The target was a type II toxin-antitoxin system VapC family toxin from Jiella.

Target sequence: MRLIGERLYLDANTIIGLLERSRPLRAAQSALMAAIAGGESFAVTSEIAVAECTTRPLREMNETLVEDYLRFVDRQLSQPPISVDRRIALAAARLRAATSMKLPDALHVACAELAGCTVFVSADQRVRLPASMRRVGFDDIGREAG

Starting minibinder sequence: SYERVLLEMAQGAAAVFARAETPAEIARVRRRFFQQRDFLREAIGEKLAEDPDHPDLLEARGIVDELDAAVNGDDAAAERLRRRFGQ

The two are predicted to dock like this:
């Protein structure tokens, strides 16, 4: 499974797993993060994922964790999170008109499409992806026989 | 934790440098590192201001500093990184 050189969209659960995991990354996961940091791979998320990542920390009054999420999405990925504007809203509406996708899912996919992403990094099998994208779970990266 | 992410990104950058063999690869790694260096240092510094003795942050800073020296021509730093992170 080759991800280096791909354009990746990270969903909120992937980002949560990265910042709140208890175990070190496997070698393939670490290599992917290095490829993103070094510019070999493009990775992006959206303001929808920001809202999703920060809801529980805000509810728990954990200001440090909120700041850590914002620092990560603003500084450690290839560009700032994609904004939800009219263009994204209409793209999401088209996805919903063609499928039964829930609005948050459609917004994520619309953002990923706008950024030209070919890999949707998510464990959520319910998100219906266009033919231009494949789903890869972050926890599955590097899980094959090594 | 974000501190662990910063450490792993620093380690990853060092590993990319350690794998570079040709002058073209080294130039690419140097350019990429300069693009990310200030963001990494800033994030590490901000977290160290909050927790000055955090071992992951101290290690991350050390790796970034040694990588900076290596990409700027310090051959001893480059050799130490290749020994530590080369595969």
């Amino acid at each position: 499974m080759r991800l280096i050189g791909e354009r990746l969209y990270l969903d909120a659960n992937t980002i949560i797993g990265l910042l709140e995991r208890s175990r070190p990354l496997r070698a393939a996961q670490s290599a992917l993060m290095a490829a993103i940091a070094g510019g070999e791979s493009f990775a992006v998320t959206s303001e929808i994922a920001v809202a999703e990542c920060t809801t529980r920390p805000l509810r728990e009054m954990n200001e440090t964790l909120v700041e850590d999420y914002l620092r990560f999405v603003d500084r450690q990925l290839s560009q700032p999170p994609i904004s939800v504007d009219r263009r994204i809203a209409l793209a999401a509406a088209r996805l919903r008109a063609a499928t039964s996708m829930k609005l948050p899912d459609a917004l994520h996919v619309a953002c990923a499409e706008l950024a030209g992403c070919t890999v949707f990094v998510s464990a959520d099998q319910r998100v219906r992806l266009p033919a231009s994208m494949r789903r890869v779970g972050f926890d599955d990266i590097g899980r094959e026989a090594g | 934790s974000y501190e662990r992410v910063l450490l792993e990104m620093a380690q990853g950058a060092a590993a990319v440098f350690a794998r570079a063999e040709t002058p073209a690869e080294i130039a690419r790694v140097r350019r990429r590192f300069f693009q990310q260096r200030d963001f990494l240092r800033e994030a590490i510094g901000e977290k160290l201001a909050e927790d000055p003795d955090h071992p992951d942050l101290l290690e991350a800073r050390g790796i970034v500093d040694e990588l900076d020296a290596a990409v700027n021509g310090d051959d001893a730093a480059a050799e130490r990184l290749r020994r530590r992170f080369g595969q």

All structures and effects reported here were predicted by a structural model and, though plausible, were not verified by experiment.

The first design combined p.Lys47Glu and p.Glu50Val in binder helix 2, where Lys47 had formed a salt bridge with target Asp68 and Glu50 with target Arg71. It was predicted to bind much more weakly than the starting sequence, which remained the working design. No reliable binding mode emerged. Removing these charge pairs while placing an acid beside target Asp68 was a likely cause, although the substitutions were not tested separately.

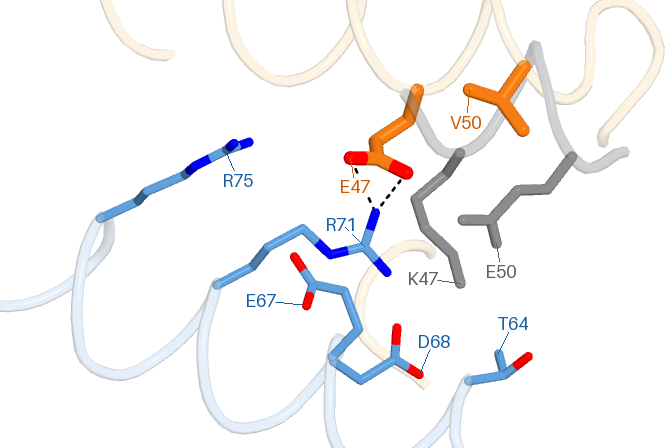
Binder p.Lys47Glu and p.Glu50Val near target Glu67, Asp68 and Arg71, with old side chains in gray, new ones in orange and target residues in blue. In every panel, a dashed line is a polar contact in that particular model; the text follows the consensus of the predictions, so the two can differ.

The substitution p.Arg32Tyr replaced a helix 2 arginine that had rested against target Gly38 and Glu40. This design was predicted to bind much more tightly and became the working design. Tyr32 hydrogen-bonded to the backbone of target Ile36 and lay across Ala37, Gly38 and Gly39, where a target helix ends. These small residues probably let the ring approach closely, outweighing the loss of a salt bridge between binder Glu42 and target Arg75.

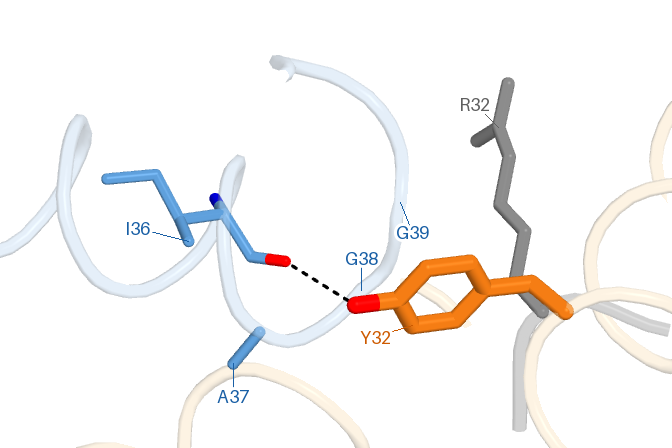
Binder p.Arg32Tyr beside target Ile36 to Gly39, with the earlier binder superimposed on the new pose.

Next, p.Ala13Met and p.Ala27Glu accompanied the reversion p.Tyr32Arg. Binder Ala13 had touched target Ala37, Ala27 had lacked a stable partner, and Tyr32 had covered the end of the target helix. Much tighter binding was predicted, and all three substitutions were carried forward. Met13 still touched target Ala37, while Glu27 stayed free. Unlike the original arginine, Arg32 now hydrogen-bonded to the backbone of target Ile36, Ala37 and Leu77. Binder Gln36 also bonded to the backbone of target Arg75, and binder Phe39 met target Arg71 and Gln76. The accompanying substitutions may have helped helix 2 settle into a position that suited arginine.

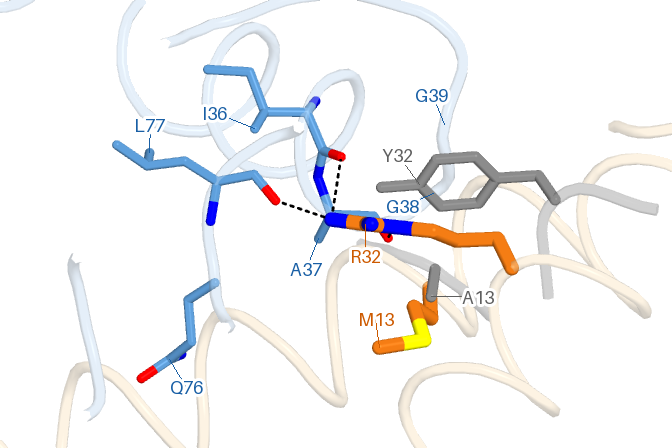
Binder p.Tyr32Arg and p.Ala13Met with target Ile36 to Gly39, Gln76 and Leu77.

Another design carried p.Arg19His, p.Arg32Tyr and p.Glu46Tyr. Binder Arg19 and Glu46 had formed salt bridges with target Glu40 and Arg71, respectively, and Arg32 had held the target backbone. The combination was predicted to bind far more weakly and was discarded. His19 made no lasting contact, Tyr46 leaned on target Glu67 and Arg71, and Tyr32 bonded to target Ile36 but not to Ala37 or Leu77. Since tyrosine had helped earlier, the decline probably reflected the richer polar network it now displaced, the broken salt bridges, or both.

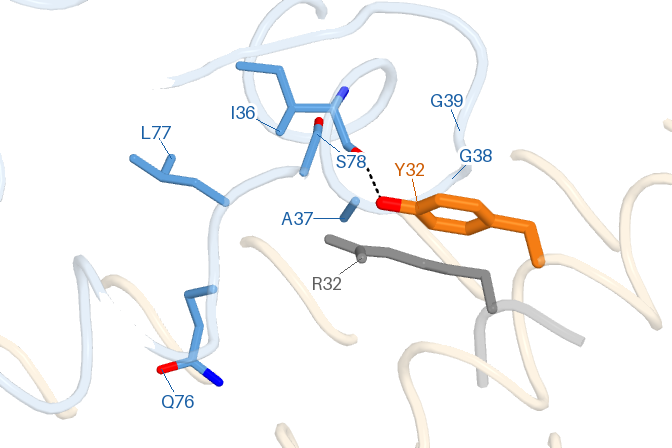
Binder p.Arg32Tyr with target Ile36 to Gly39 and Gln76 to Ser78.

In helix 2, p.Arg32Lys, p.Phe39Leu and p.Lys47Glu were introduced together. Arg32 had bonded to the target backbone, Phe39 had lain against target Arg71, Arg75 and Gln76, and Lys47 had paired with target Asp68. Predicted binding was much weaker, so the working design stood. The binder could not be placed with confidence. Lysine cannot reproduce arginine's spread of hydrogen bonds, leucine offers less surface than phenylalanine, and glutamate could repel target Asp68, so any of the three may have contributed.

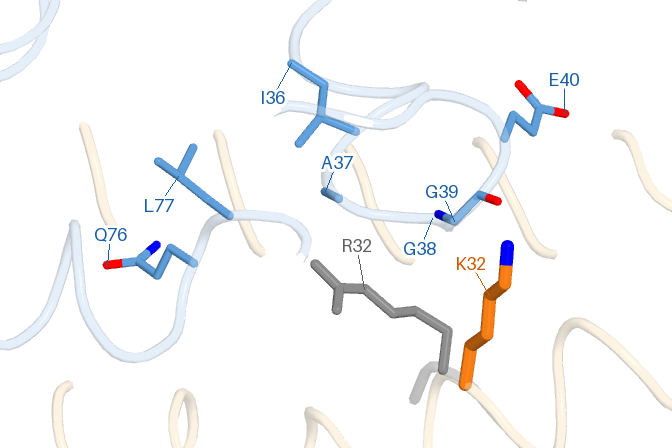
Binder p.Arg32Lys, overlaid on the working design's pose, near target Ile36 to Glu40, Gln76 and Leu77.

The pair p.Gly12Glu and p.Arg32Met altered a helix 1 glycine that had grazed target Ala34, along with the backbone-binding arginine. This design was predicted to bind much more weakly and was set aside. It gave no dependable model of the complex. A methionine side chain cannot donate hydrogen bonds, and glutamate may have crowded the target helix.

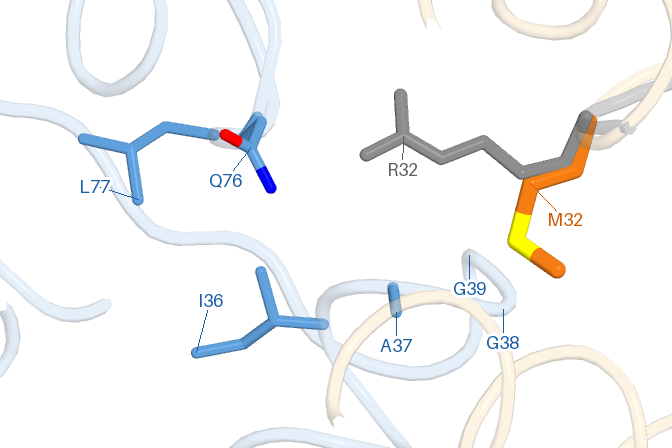
Binder p.Arg32Met, overlaid on the working design's pose, near target Ile36 to Gly39, Gln76 and Leu77.

The following design contained p.Glu8Phe, p.Arg32Trp and p.Gln36Glu. Binder Glu8 had paired with target Arg21, Arg32 with the backbone of target Ile36, Ala37 and Leu77, and Gln36 with that of target Arg75. It was predicted to bind far more weakly, and none of the substitutions was kept. Its placement was uncertain. Each substitution removed a charge or hydrogen-bond donors that had been in use, which plausibly explained the decline.

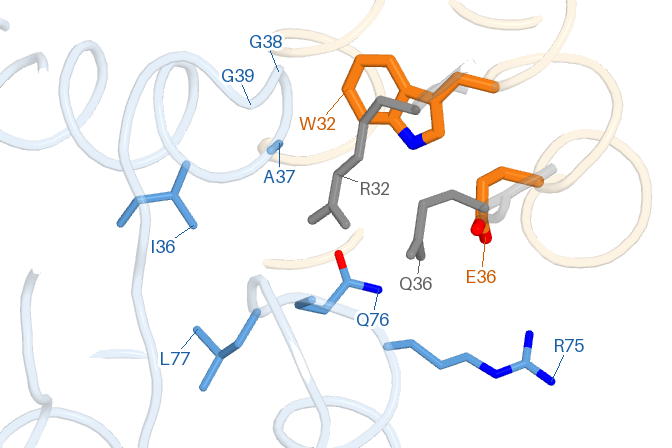
Binder p.Arg32Trp and p.Gln36Glu with target Ile36 to Gly39 and Arg75 to Leu77.

In helix 1, p.Val5Leu was combined with p.Leu6Met. Val5 had contacted target Leu19 and Phe72, whereas Leu6 had only brushed target Gln76. The result was predicted to bind more tightly and became the working design. Leu5 kept valine's contacts and also reached target Leu18, while binder Met9 gained contact with target Met33 and Phe72. Met6 had no stable partner. Better filling of this hydrophobic patch was the likely reason, though neither substitution was tested alone.

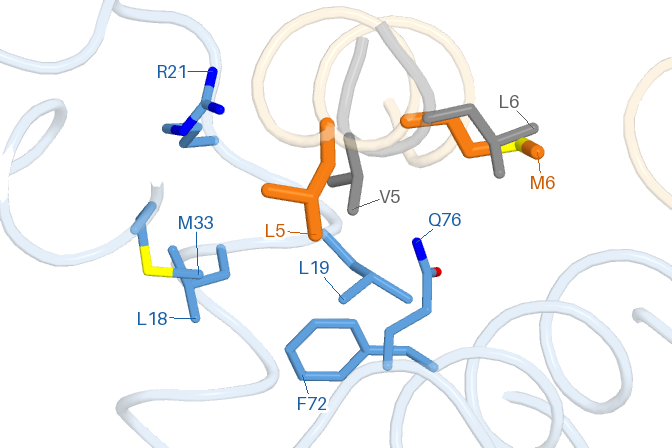
Binder p.Val5Leu and p.Leu6Met near target Leu18, Leu19, Met33, Phe72 and Gln76.

The substitutions p.Tyr2Phe, p.Glu8Gly and p.Arg32Glu were then made together. Binder Tyr2 had nestled among target Leu19, Asp68, Arg71 and Phe72 and hydrogen-bonded to Gln76. Binder Glu8 had contacted target Arg21 and Leu25, and Arg32's backbone partners by now included target Gln76. The model predicted much weaker binding, leaving the working design unchanged. No convincing complex formed. Possible causes were the missing tyrosine hydroxyl, a lost salt bridge, a helix loosened by glycine and an acid facing backbone carbonyls.

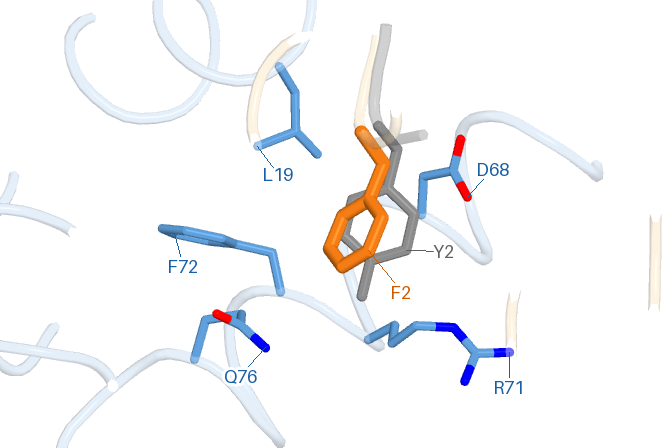
Binder p.Tyr2Phe among target Leu19, Asp68, Arg71, Phe72 and Gln76.

On its own, p.Met9Leu changed a helix 1 residue that had sat among target Met33, Ala37, Phe72 and Gln76. The design was predicted to bind about as tightly as before, and methionine was retained. Leu9 touched the same residues, suggesting that either hydrophobic side chain could fill the site.

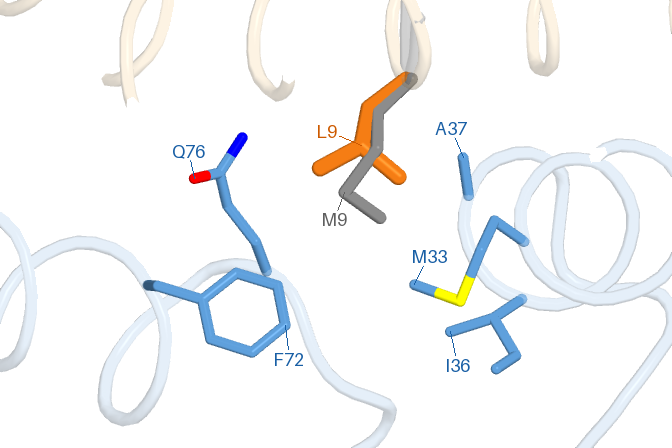
Binder p.Met9Leu among target Met33, Ile36, Ala37, Phe72 and Gln76.

A further design comprised p.Ser1Ala, p.Val29Lys and p.Ala43Gly. Binder Ser1 had shared a main-chain hydrogen bond with target Leu19, while Val29 and Ala43 had lightly touched target Gly38 and Arg71, respectively. It was predicted to bind much more weakly and was dropped. Lys29 gained a salt bridge with target Glu40, but Ala1 lost the hydrogen bond, and binder Leu5 and Met9 parted from target Leu19 and Met33, respectively. Looser packing of helix 1, perhaps with glycine destabilizing helix 2, appeared to outweigh the added charge pairing.

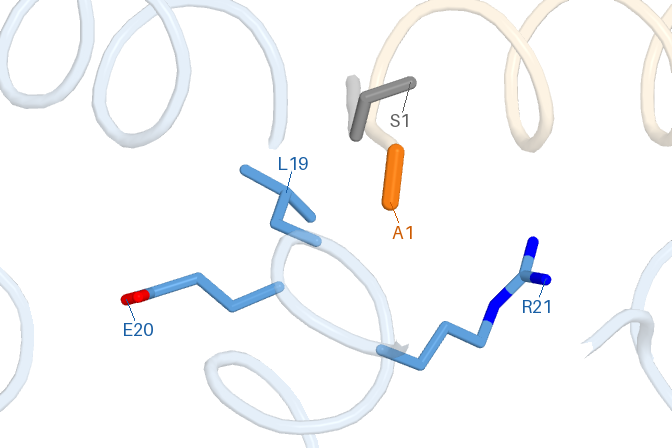
Binder p.Ser1Ala beside target Leu19, Glu20 and Arg21.

The set p.Leu5Phe, p.Glu8Asp and p.Asp65Arg came next. Binder Leu5 had contacted target Leu18, Leu19 and Phe72, Glu8 had contacted target Arg21 and Leu25, and Asp65 in binder helix 3 had made no regular contact. Binding was predicted to be far weaker, and the working design was kept. Phe5 exchanged target Leu18 for Met33, Asp8 kept the salt bridge but lost target Leu25, and Arg65 remained unengaged. Binder Tyr2 and Met9 both lost target Phe72, possibly because the larger ring displaced them.

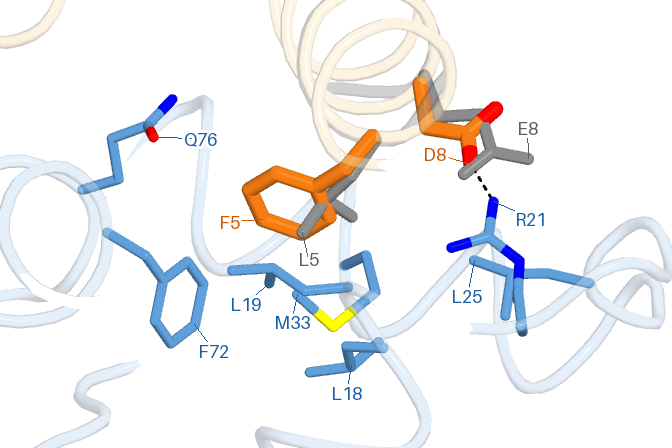
Binder p.Leu5Phe and p.Glu8Asp near target Leu18, Leu19, Arg21, Leu25, Met33 and Phe72.

Near the binder's amino terminus, p.Ser1Leu, p.Arg4Phe and p.Glu8Gln were combined. Ser1 had bonded to target Leu19, and Arg4 had skimmed target Arg21, the salt-bridge partner of Glu8. This design was predicted to bind more weakly and was not adopted. Leu1 made main-chain hydrogen bonds with target Leu19 and Arg21, Phe4 lay along target Ser22 to Pro24, and Gln8 retained only its packing against target Leu25. The added contacts apparently did not offset the loss of the salt bridge and of packing elsewhere, including that of binder Met9 against target Phe72.

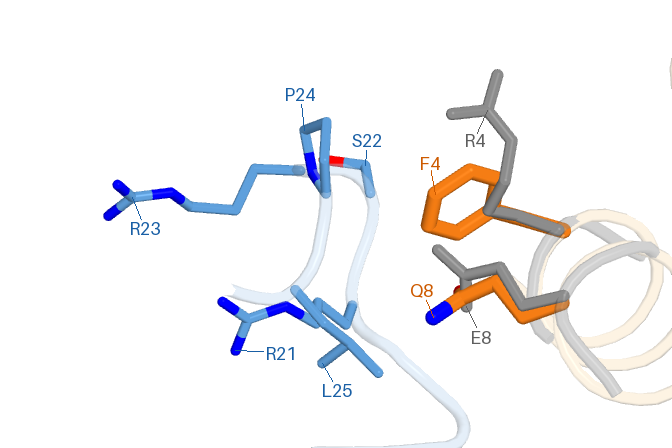
Binder p.Glu8Gln and p.Arg4Phe alongside target Arg21 to Leu25.

The single substitution p.Gly12Ser added a side chain where helix 1 had just reached target Ala34. Weaker binding was predicted, so glycine stayed. Ser12 touched target Met33, but binder Tyr2 lost target Phe72, and binder Arg32 lost its bond to target Leu77. Even this small side chain may have acted as a wedge, disturbing contacts on both sides.

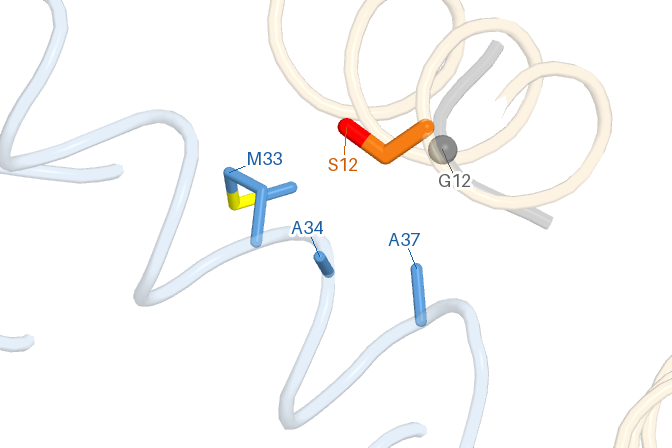
Binder p.Gly12Ser facing target Met33, Ala34 and Ala37.

Also in helix 1, p.Leu5Tyr was paired with p.Met13Ser. Leu5 had occupied the patch formed by target Leu18, Leu19 and Phe72, and Met13 had rested on target Ala37. The design was predicted to bind much more weakly and went no further. The binder shifted, with Tyr5 contacting target Leu18, Leu25, Met33 and Phe72 and Ser13 scarcely reaching target Ala34. Binder Met9 left target Ala37, Phe72 and Gln76. As with phenylalanine, the ring may have been too bulky, although the serine could also have contributed.

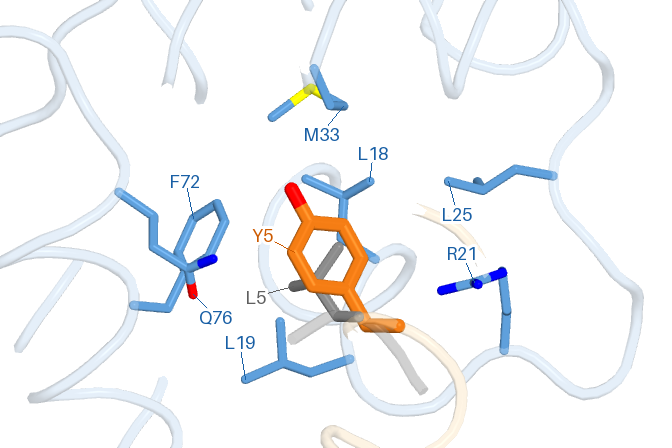
Binder p.Leu5Tyr near target Leu18, Leu19, Leu25, Met33 and Phe72.

With p.Arg32Gln, the only residue changed was the arginine that had bonded to the backbone of target Ile36, Ala37, Gln76 and Leu77. The prediction was for far weaker binding, and arginine was kept. In the altered pose, Gln32 merely rested against target Glu40, and binder Leu5 lost target Leu18 and Leu19. The shorter, neutral side chain probably could not span the two target segments and hold the binder in register.

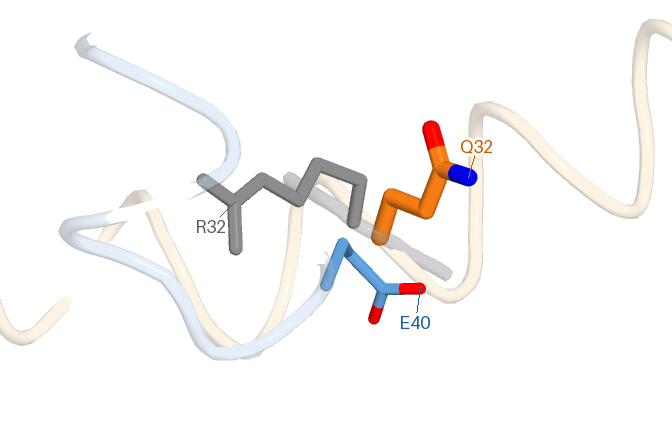
Binder p.Arg32Gln near target Glu40, with the earlier binder superimposed on the new pose.

Another design joined p.Ala10Val, p.Met13Ala and p.Ala43Val. Binder Ala10 had made no persistent contact, Met13 had touched target Ala37, and Ala43 had grazed target Arg71. Predicted binding was essentially unchanged, and the working design was retained. Val10 stayed free, Ala13 still reached target Ala37, and Val43 packed against target Arg71, while binder Arg32 lost its bond to target Ala37. Small gains and losses may have cancelled, and methionine at position 13 appeared dispensable in this setting.

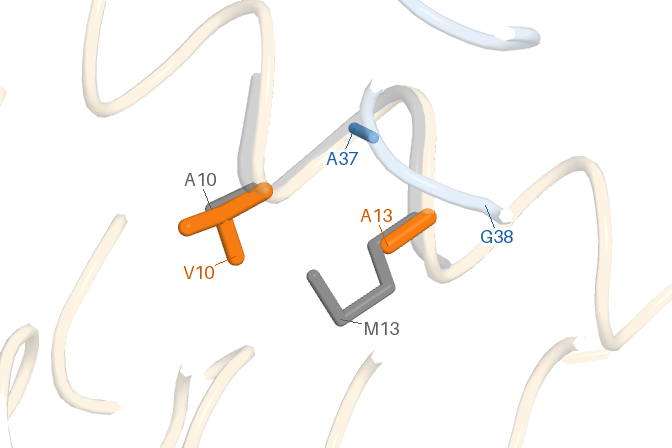
Binder p.Met13Ala and p.Ala10Val with target Ala37 and Gly38.

The best design overall carried p.Val5Leu, p.Leu6Met, p.Ala13Met and p.Ala27Glu. It was predicted to bind much more tightly than the starting design, and its interface was modelled with confidence.

Final sequence: SYERLMLEMAQGMAAVFARAETPAEIERVRRRFFQQRDFLREAIGEKLAEDPDHPDLLEARGIVDELDAAVNGDDAAAERLRRRFGQ

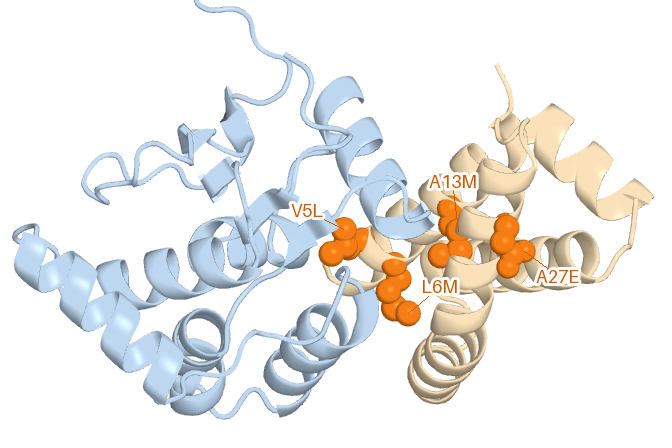
The whole final complex, with the target in pale blue, the binder in pale orange and side chains that differ from the start as orange spheres.

Taken together, the predictions favored a binder that gripped exposed target backbone with helix 2 and filled a hydrophobic patch with helix 1. At binder position 32 they favored arginine, once it was placed to link the backbone of target Ile36 and Ala37 with that of Gln76 and Leu77. Tyrosine helped only in the starting context, and glutamine was strongly disfavored. In helix 1, they favored leucine at position 5 against target Leu18, Leu19 and Phe72, methionine or leucine at position 9, and glycine over serine at position 12.

Around this core, the favored designs kept the binder's aromatic Tyr2 and Phe39, hydrogen bonds from Ser1 and Gln36, and salt bridges from Glu8, Arg19, Glu46 and Lys47 to target Arg21, Glu40, Arg71 and Asp68, respectively. These positions were varied only in combinations, so their individual importance remained uncertain. With the same caveat, the predictions argued against aromatic residues at position 5, an acid at position 47, and lysine, methionine, tryptophan or glutamate at position 32. New contacts at the rim did not rescue designs in which the central packing had loosened.